The surface that this binder covers is a patch built from short stretches of helix, the edge of a strand and several exposed loops. It is rich in proline and glycine, carries a few large nonpolar side chains, and has lysines and acidic residues scattered around its rim. It belongs to an ABM domain-containing protein from bacteria, a member of the family named for the antibiotic biosynthesis monooxygenases.

Target sequence: MALMAIAVPILPGKTEQWKRFVDELNGPRRAEFEESRCCLGVHERAFLQTSPHGDMVIVTLEGPNPEEAFRQFGTGTDDFTRWFVQQVKEIHGMDLSQPALWSMPTLEVDSAQKIEKKAA

Starting binder, a minibinder of 94 residues: SGRTLEETIAIATEILTDKLYELLEGATKAQVERAVQNLFEEGAKDVKSREDLIKLIKVVDFSVPVMIFQSNGGRPNPNVKDLTDEEIERILGN

Computed backbone of the complex, before any changes:
């Protein structure tokens, strides 16, 4: 099992929309959310960090391959995936249906296991 | 007089695309430009004032190193230089 964490800034004026989006995931769309993440093999958590300089979401993904699961968040054609992709686009300006332009965060230290570094 | 919203966004997009492309490996300039355009397209929907526009430009500038080419372990990249207040004023046409 691996853990990945992603920092995702919120566009100005979109934090209340993000809260409503989370209310959907905890309420009417909970079952769809659970099924989606189960099918992708990932346990997702999202944290809101507020600040005077802007708000941001910290997403953690835990599973056998959280990077692959993340790449597939936007590949489904079902109504839940289309809704999820649209919400992320509106709130974060990120299009999950397109190939990612970024590398995933790198795990640098783990108190439960030693991180082995590659030789030059 | 100042620039229109559309003109300001176009200038900011060019500057941020050039900045990001210099820092990002493995993406084309067109891909980088599209990502920056998406941020402004969605963010500009809530712009009602000059102050809102300044906040949007700063957030997009901050967001680019975090969301598009994150390279330093899941924290905002403190070494990417933010646009200065002078650069932002120039974008706004002041």
């Amino acid at each position: 099992m691996a853990l990945m964490a992603i920092a995702v800034p919120i566009l100005p004026g979109k934090t209340e929309q993000w809260k409503r989006f989370v209310d959907e995931l905890n309420g009417p769309r909970r079952a769809e959310f659970e099924e989606s993440r189960c099918c992708l093999g990932v346990h997702e958590r999202a944290f809101l960090q507020t600040s005077p300089h802007g708000d941001m979401v910290i997403v953690t993904l835990e599973g056998p391959n959280p990077e692959e699961a993340f790449r597939q968040f936007g590949t489904g054609t079902d109504d839940f995936t289309r809704w999820f992709v649209q919400q992320v686009k509106e709130i974060h300006g990120m299009d999950l249906s397109q190939p990612a332009l970024w590398s995933m965060p790198t795990l640098e230290v783990d108190s439960a296991q030693k991180i082995e570094k590659k030789a030059a | 007089s100042g620039r229109t919203l559309e003109e300001t966004i176009a200038i900011a997009t060019e500057i941020l695309t050039d900045k990001l492309y210099e820092l990002l490996e493995g993406a084309t300039k067109a891909q980088v430009e599209r990502a920056v355009q998406n941020l402004f397209e969605e963010g500009a929907k809530d712009v009602k004032s000059r102050e809102d526009l300044i906040k949007l430009i700063k957030v997009v500038d901050f967001s680019v190193p975090v969301m598009i080419f994150q390279s330093n372990g899941g924290r905002p990249n403190p070494n990417v230089k933010d646009l200065t207040d002078e650069e932002i004023e120039r974008i706004l046409g002041n």

On the target, Pro9, Leu11, Pro12 and Gly13 form one side of the patch, with Lys14 beside them. Lys89, Glu90, Gly93, Met94 and Asp95 form another, and Leu101, Trp102, Ser103, Met104 and Pro105 a third. The binder meets them mainly with its second and third helices. All structures and binding effects described here are computed; they may be plausible, but none has been measured. Each variant is compared with the parent sequence, meaning the best design so far, and a variant predicted to bind better becomes the new parent.

The first variant combines two swaps in the binder, glycine 43 to tyrosine in helix 2 and glycine 73 to tyrosine in a loop. The model cannot settle on a placement for the starting binder, so no contacts can be assigned to either glycine. What the two swaps produce, where the target is concerned, is weaker predicted binding, and the starting sequence remains the parent. The tyrosines have no reliable placement either, so the contacts offer no explanation.

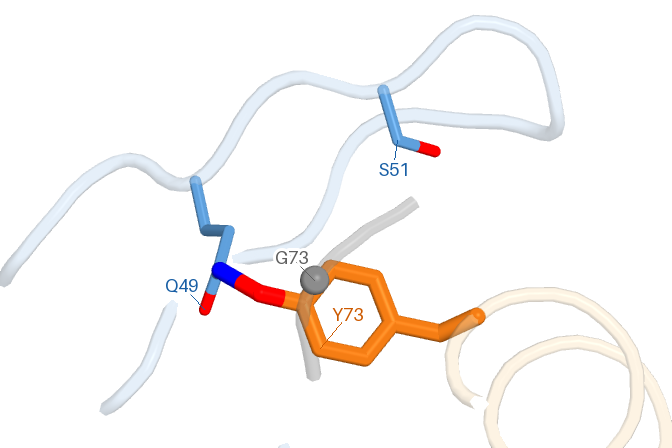
Glycine 73 to tyrosine, with the old binder laid onto the new pose: old side chain gray, new one orange, and target residues Gln49 and Ser51 blue. Only one of the repeated predictions is pictured each time, with dashes for its possible hydrogen bonds; a bond that most other predictions lack is treated as absent in the text.

The next variant pairs aspartate 46 to serine, in helix 2, with valine 66 to leucine, in helix 3. The contacts of the old residues are again unknown. The pair is predicted to help binding, and both swaps are carried forward. The complex now has a usable modelled pose, in which binder Ser46 lies lightly against target Pro12, Gly13 and Lys14, and binder Leu66 grazes target Ala7. Leucine offers more nonpolar surface than valine, which may contribute, but the two effects cannot be separated.

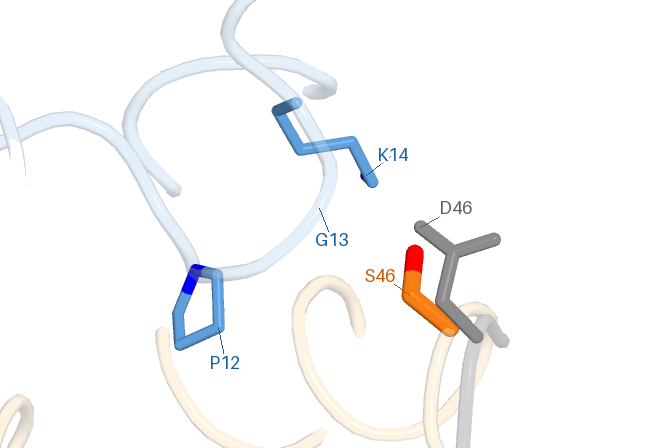
Aspartate 46 to serine, beside target residues Pro12, Gly13 and Lys14.

A single swap follows, serine 63 to asparagine in helix 3. In the parent sequence, binder Ser63 rests against target Pro9. Per the model, binding after this swap moves downward relative to the parent, which is kept. Asn63 has no dependable placement. A likely reason is that a larger, more polar amide is a poor partner for a nonpolar proline.

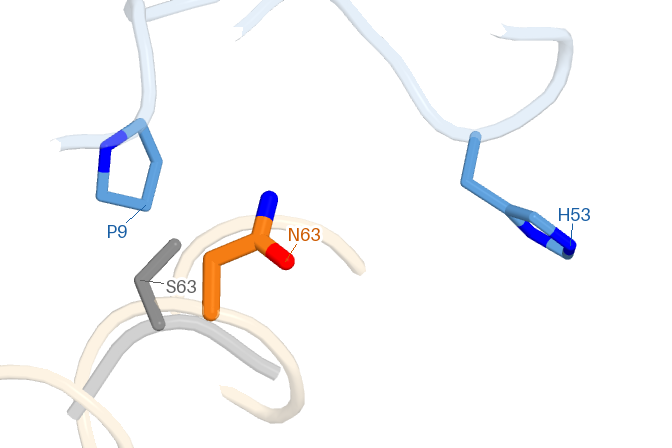
Serine 63 to asparagine, with target residues Pro9 and His53.

Two swaps in helix 2 come next, glutamate 42 to asparagine and serine 46 to tyrosine. Binder Glu42 makes a hydrogen bond to target Lys14 through its backbone, and its side chain lies against target Lys89, Glu90 and Gly93. Ser46 sits lightly by Pro12, Gly13 and Lys14. Scored against the parent sequence, this variant is predicted to bind far worse, and it is dropped. Neither new residue can be placed with confidence. Losing a negative charge close to two target lysines may be part of the cost, though the tyrosine could equally be responsible.

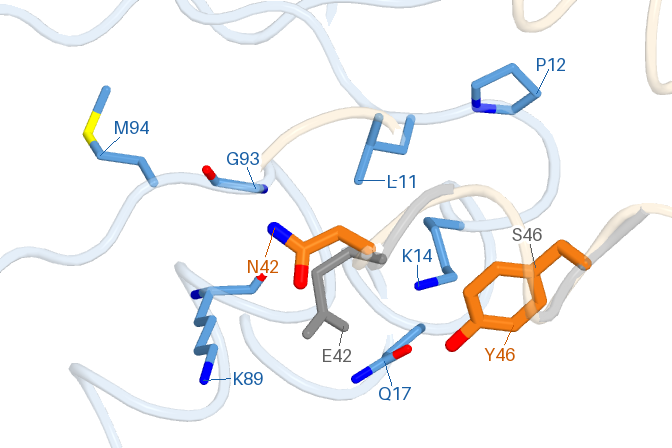
Glutamate 42 to asparagine and serine 46 to tyrosine, laid onto the earlier design's pose, with target residues Leu11, Pro12, Lys14, Gln17, Lys89, Gly93 and Met94.

Helix 2 also hosts the next pair, valine 32 to alanine and leucine 39 to methionine. Binder Val32 has no lasting contact with the target, while Leu39 lies against target Leu11. With respect to the target, this variant is predicted to be a better binder than the parent sequence, and both swaps are kept. Ala32 still makes no lasting contact, Met39 now sits against target Gly93, and the backbone of binder Gly73 gains a hydrogen bond to target Thr106. Methionine's longer, more flexible side chain may suit the glycine surface, although the alanine's share is unknown.

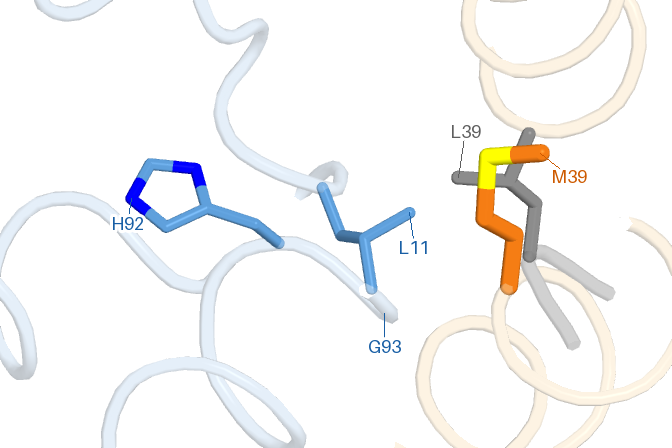
Leucine 39 to methionine, with target residues Leu11, His92 and Gly93.

The following variant joins asparagine 38 to glutamate, in helix 2, with serine 71 to aspartate, at the end of helix 3. Binder Asn38 lightly meets target Lys89, Gly93 and Asp95, and the side chain of Ser71 hydrogen-bonds to the backbone of target Leu101. What this pair produces, where the target is concerned, is much weaker predicted binding, so the parent stands. Neither acid has a trustworthy position. Glutamate 38 would bring a negative charge towards target Asp95, a plausible source of repulsion.

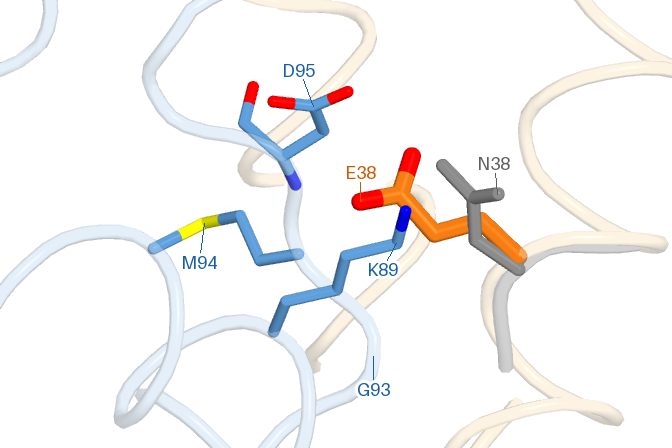
Asparagine 38 to glutamate, laid onto the earlier design's pose, with target residues Lys89, Gly93, Met94 and Asp95.

Glutamine 31 to isoleucine and arginine 34 to glutamate, both in helix 2, are tried together. Binder Gln31 brushes target Leu101, and Arg34 has no lasting contact. The two swaps seem to hurt binding badly, by prediction, and neither is adopted. The new side chains cannot be placed reliably. The contacts do not explain the loss, since isoleucine near a leucine would look compatible on polarity alone.

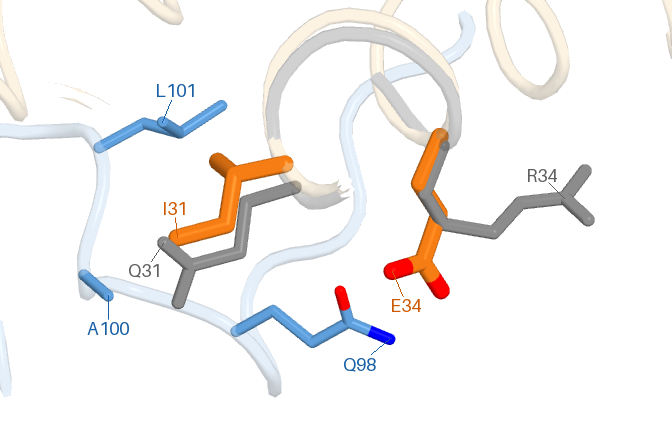
Glutamine 31 to isoleucine and arginine 34 to glutamate, laid onto the earlier design's pose, with target residues Gln98, Ala100 and Leu101.

A fourfold variant carries arginine 34 to alanine, asparagine 38 to arginine, lysine 55 to arginine and glutamine 70 to methionine. In the parent, binder Arg34 is free of the target, Asn38 lies near Lys89, Gly93 and Asp95, and Lys55 touches Pro12 lightly. Gln70 sits against Trp102 and hydrogen-bonds to Ser103 through its backbone. Per the model, binding moves downward relative to the parent, which is retained. None of the four new residues is placed with confidence. Arginine 38 would add positive charge near target Lys89, one possible cost among four changes.

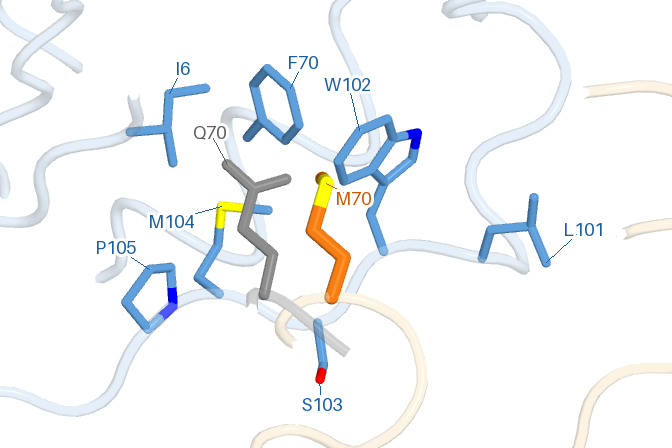
Glutamine 70 to methionine, laid onto the earlier design's pose, with target residues Ile6, Phe70, Leu101, Trp102, Ser103, Met104 and Pro105.

Another fourfold variant holds serine 46 to leucine, valine 59 to leucine, phenylalanine 62 to glycine and phenylalanine 69 to tyrosine. Binder Ser46 lies lightly by Pro12, Gly13 and Lys14, Val59 rests on target Pro12, and Phe62 covers target Pro9 and Met56, while Phe69 has no steady contact. Judged against the parent sequence, this variant's predicted binding is far worse, and it is set aside. No new residue has a dependable pose. Glycine 62 removes a whole aromatic side chain from a nonpolar contact, which probably matters, but the other three swaps are not excluded.

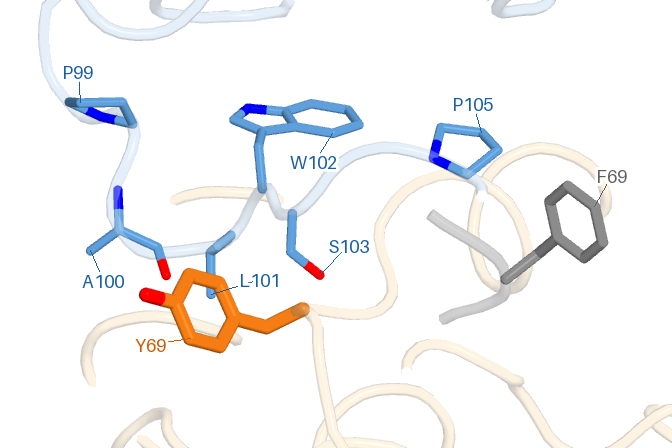
Phenylalanine 69 to tyrosine, laid onto the earlier design's pose, with target residues Pro99, Ala100, Leu101, Trp102, Ser103 and Pro105.

The next set is arginine 34 to proline, leucine 56 to phenylalanine, valine 59 to leucine and glutamine 70 to histidine. Binder Arg34 has no lasting target contact, Leu56 and Val59 both lie on target Pro12, and Gln70 meets Trp102 while its backbone hydrogen-bonds to Ser103. For this target, the variant is predicted to be a much worse binder than the parent, which is unchanged. The new residues cannot be located reliably. Proline tends to disrupt a helix, so proline 34 may damage the binder itself, though the swaps are not separated.

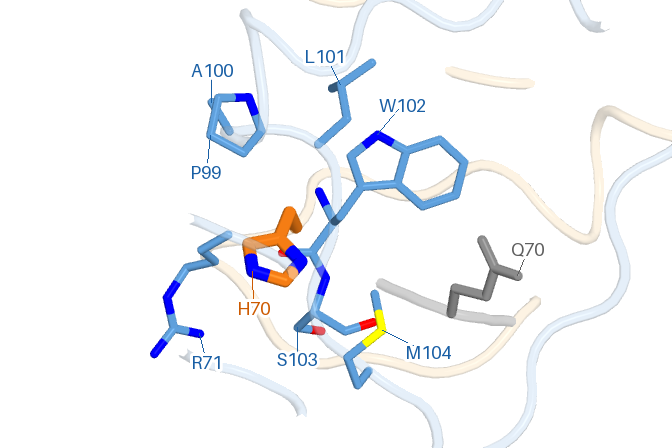
Glutamine 70 to histidine, laid onto the earlier design's pose, with target residues Arg71, Pro99, Ala100, Leu101, Trp102, Ser103 and Met104.

Proline 65 to asparagine, in helix 3, is tested alone. Binder Pro65 has no steady contact with the target. What this swap produces, where the target is concerned, is much tighter predicted binding, and asparagine 65 joins the parent sequence. It has no steady target contact either, so the gain is not explained by a new touch. More likely, removing a proline from the helix lets the binder hold its shape better.

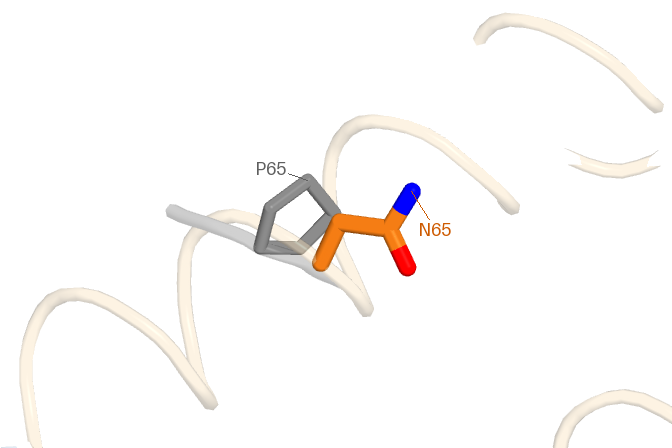
Proline 65 to asparagine, with no target residue close enough to be drawn.

Glutamine 31 to glutamate and serine 63 to aspartate are then combined. Binder Gln31 lies against target Leu101, and Ser63 lightly touches target Pro9. The pair seems to hurt binding severely, according to the prediction, and is not carried forward. Both acids lack a reliable placement. Each would set a negative charge beside a nonpolar target residue, an unfavorable exchange that may account for the loss.

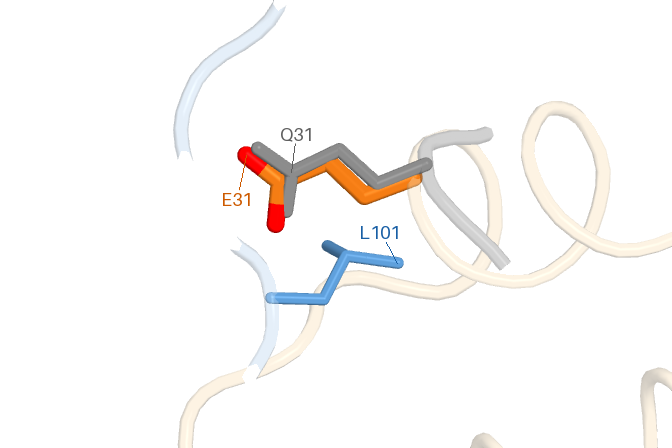
Glutamine 31 to glutamate, with target residue Leu101.

Helix 2 next receives glutamate 42 to arginine and glycine 43 to leucine. Binder Glu42 hydrogen-bonds to Lys14 through its backbone and lies against Lys89 and Glu90, while Gly43 grazes target Leu11. Per the model, binding moves sharply downward relative to the parent sequence, which is kept. The binder adopts a different pose, with Arg42 against target Cys39 and Leu43 against target Leu40. Arginine would place positive charge near Lys14 and Lys89 in the old pose, so repulsion may help to drive the shift.

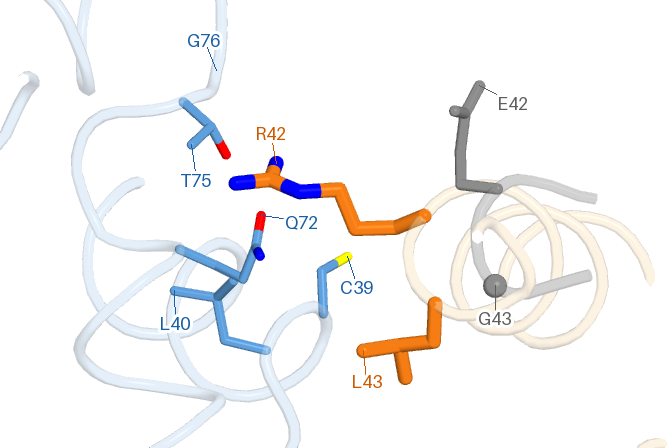
Glutamate 42 to arginine and glycine 43 to leucine, with the old binder laid onto the new pose and target residues Cys39, Leu40, Gln72, Thr75 and Gly76.

Four swaps come together next: arginine 34 to glutamate, asparagine 38 to leucine, serine 63 to threonine and glutamine 70 to methionine. Binder Arg34 is clear of the target, Asn38 lightly meets Lys89, Gly93 and Asp95, Ser63 brushes Pro9, and Gln70 hydrogen-bonds to Ser103 through its backbone. Scored against the parent sequence, the variant is predicted to bind better, and all four swaps are carried forward. Leu38 now covers Gly93, Met94 and Asp95, Thr63 meets Trp102, and Met70 lies along Ser103, Met104 and Pro105. Binder Met67, itself unchanged, gains contact with Leu101. Glu34 sits near Asp95, a like charge that is unlikely to help. The added nonpolar contact probably outweighs it, but no single swap can be credited.

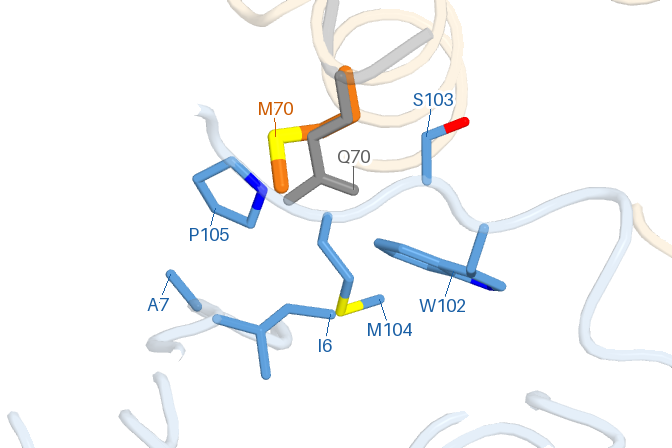
Glutamine 70 to methionine, with target residues Ile6, Ala7, Trp102, Ser103, Met104 and Pro105.

Serine 46 to phenylalanine is tried by itself. Binder Ser46 lies lightly beside target Pro12, Gly13 and Lys14. Against this target, the variant is predicted to be a far worse binder than the parent, which stays in place. Phe46 does make contact, lying against Gly13 and Lys14. Its bulk probably crowds a place where the small serine fits.

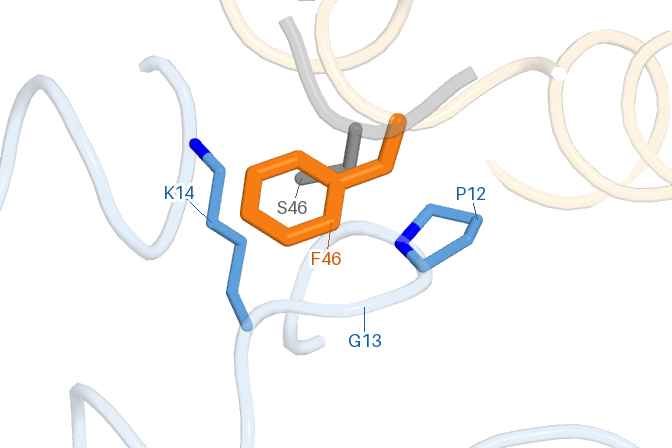
Serine 46 to phenylalanine, with target residues Pro12, Gly13 and Lys14.

Another pair consists of leucine 38 to glutamine, in helix 2, and methionine 67 to leucine, in helix 3. Binder Leu38 covers Gly93, Met94 and Asp95, and Met67 lies against Leu101 and Trp102. What the pair produces, where the target is concerned, is much weaker predicted binding, and the parent sequence is kept. Gln38 now rests on Lys89 instead, and Leu67 keeps only Trp102. The loss of nonpolar contact at both positions is a reasonable explanation, without showing which matters more.

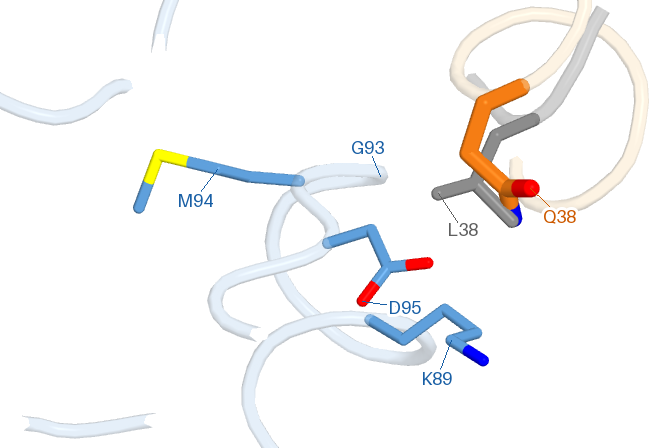
Leucine 38 to glutamine, with target residues Lys89, Gly93, Met94 and Asp95.

Methionine 39 to valine, in helix 2, is paired with lysine 55 to valine, in helix 3. Binder Met39 lies against target Gly93, and Lys55 against target Pro12. The two swaps seem to hurt binding greatly, by prediction, and the parent is again unchanged. Neither valine has a dependable placement. Valine is shorter than either residue it replaces, so both contacts may simply be lost.

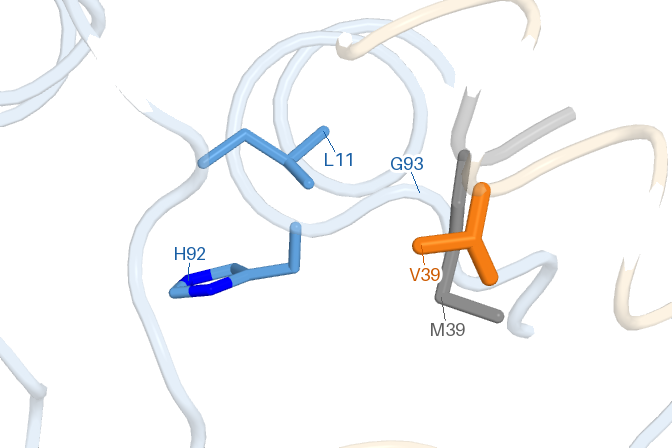
Methionine 39 to valine, with target residues Leu11, His92 and Gly93.

The best design overall is therefore the parent that carries serine 46, leucine 66, alanine 32, methionine 39, asparagine 65, glutamate 34, leucine 38, threonine 63 and methionine 70. It is predicted to bind far better than the starting sequence, and its modelled interface is a confident one.

Final binder: SGRTLEETIAIATEILTDKLYELLEGATKAQAEEAVQLMFEEGAKSVKSREDLIKLIKVVDFTVNLMIFMSNGGRPNPNVKDLTDEEIERILGN

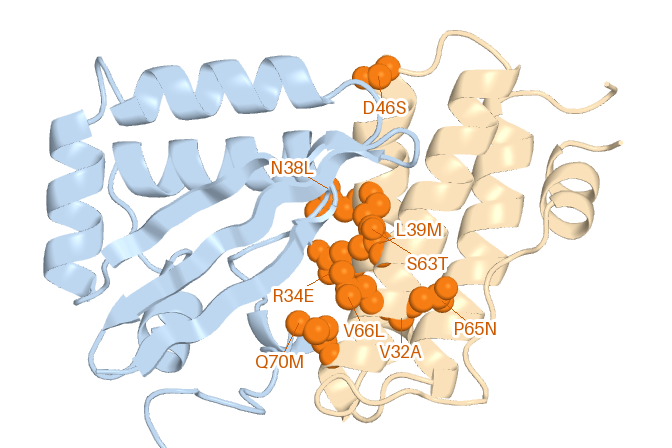
The whole final complex, with the target pale blue, the binder pale orange, and the side chains that differ from the start shown as orange spheres.

Taken together, the predictions favor a binder that lays two helices across this patch and meets it mostly with nonpolar side chains. In helix 2, position 38 favors leucine over Gly93, Met94 and Asp95; glutamate, arginine and glutamine there all appear in weaker variants, though never alone. Position 39 favors methionine against Gly93. Position 42 favors glutamate near Lys14 and Lys89, since both variants that replace it do much worse, each with a second swap present. Position 46 favors a small residue: phenylalanine alone is strongly unfavorable, and tyrosine and leucine appear only in losing combinations. Glutamine is the safer choice at position 31, beside Leu101.

In helix 3, Lys55, Leu56, Val59 and Phe62 cover the prolines at 12 and 9, and every variant that alters any of them is predicted to lose. Position 63 favors a small side chain, serine or threonine, over asparagine or aspartate. Methionines at 67 and 70 suit the stretch from Leu101 to Pro105, although methionine 70 also occurs in one losing combination. The clearest single lesson is at position 65, which never steadily touches the target: a proline within the helix is best avoided. Also worth avoiding are bulk beside Gly13, positive charge near Lys14 and Lys89, and acids set against Pro9 or Leu101. Glutamate 34, close to Asp95, remains an open question, as it appears in both a losing and a winning combination.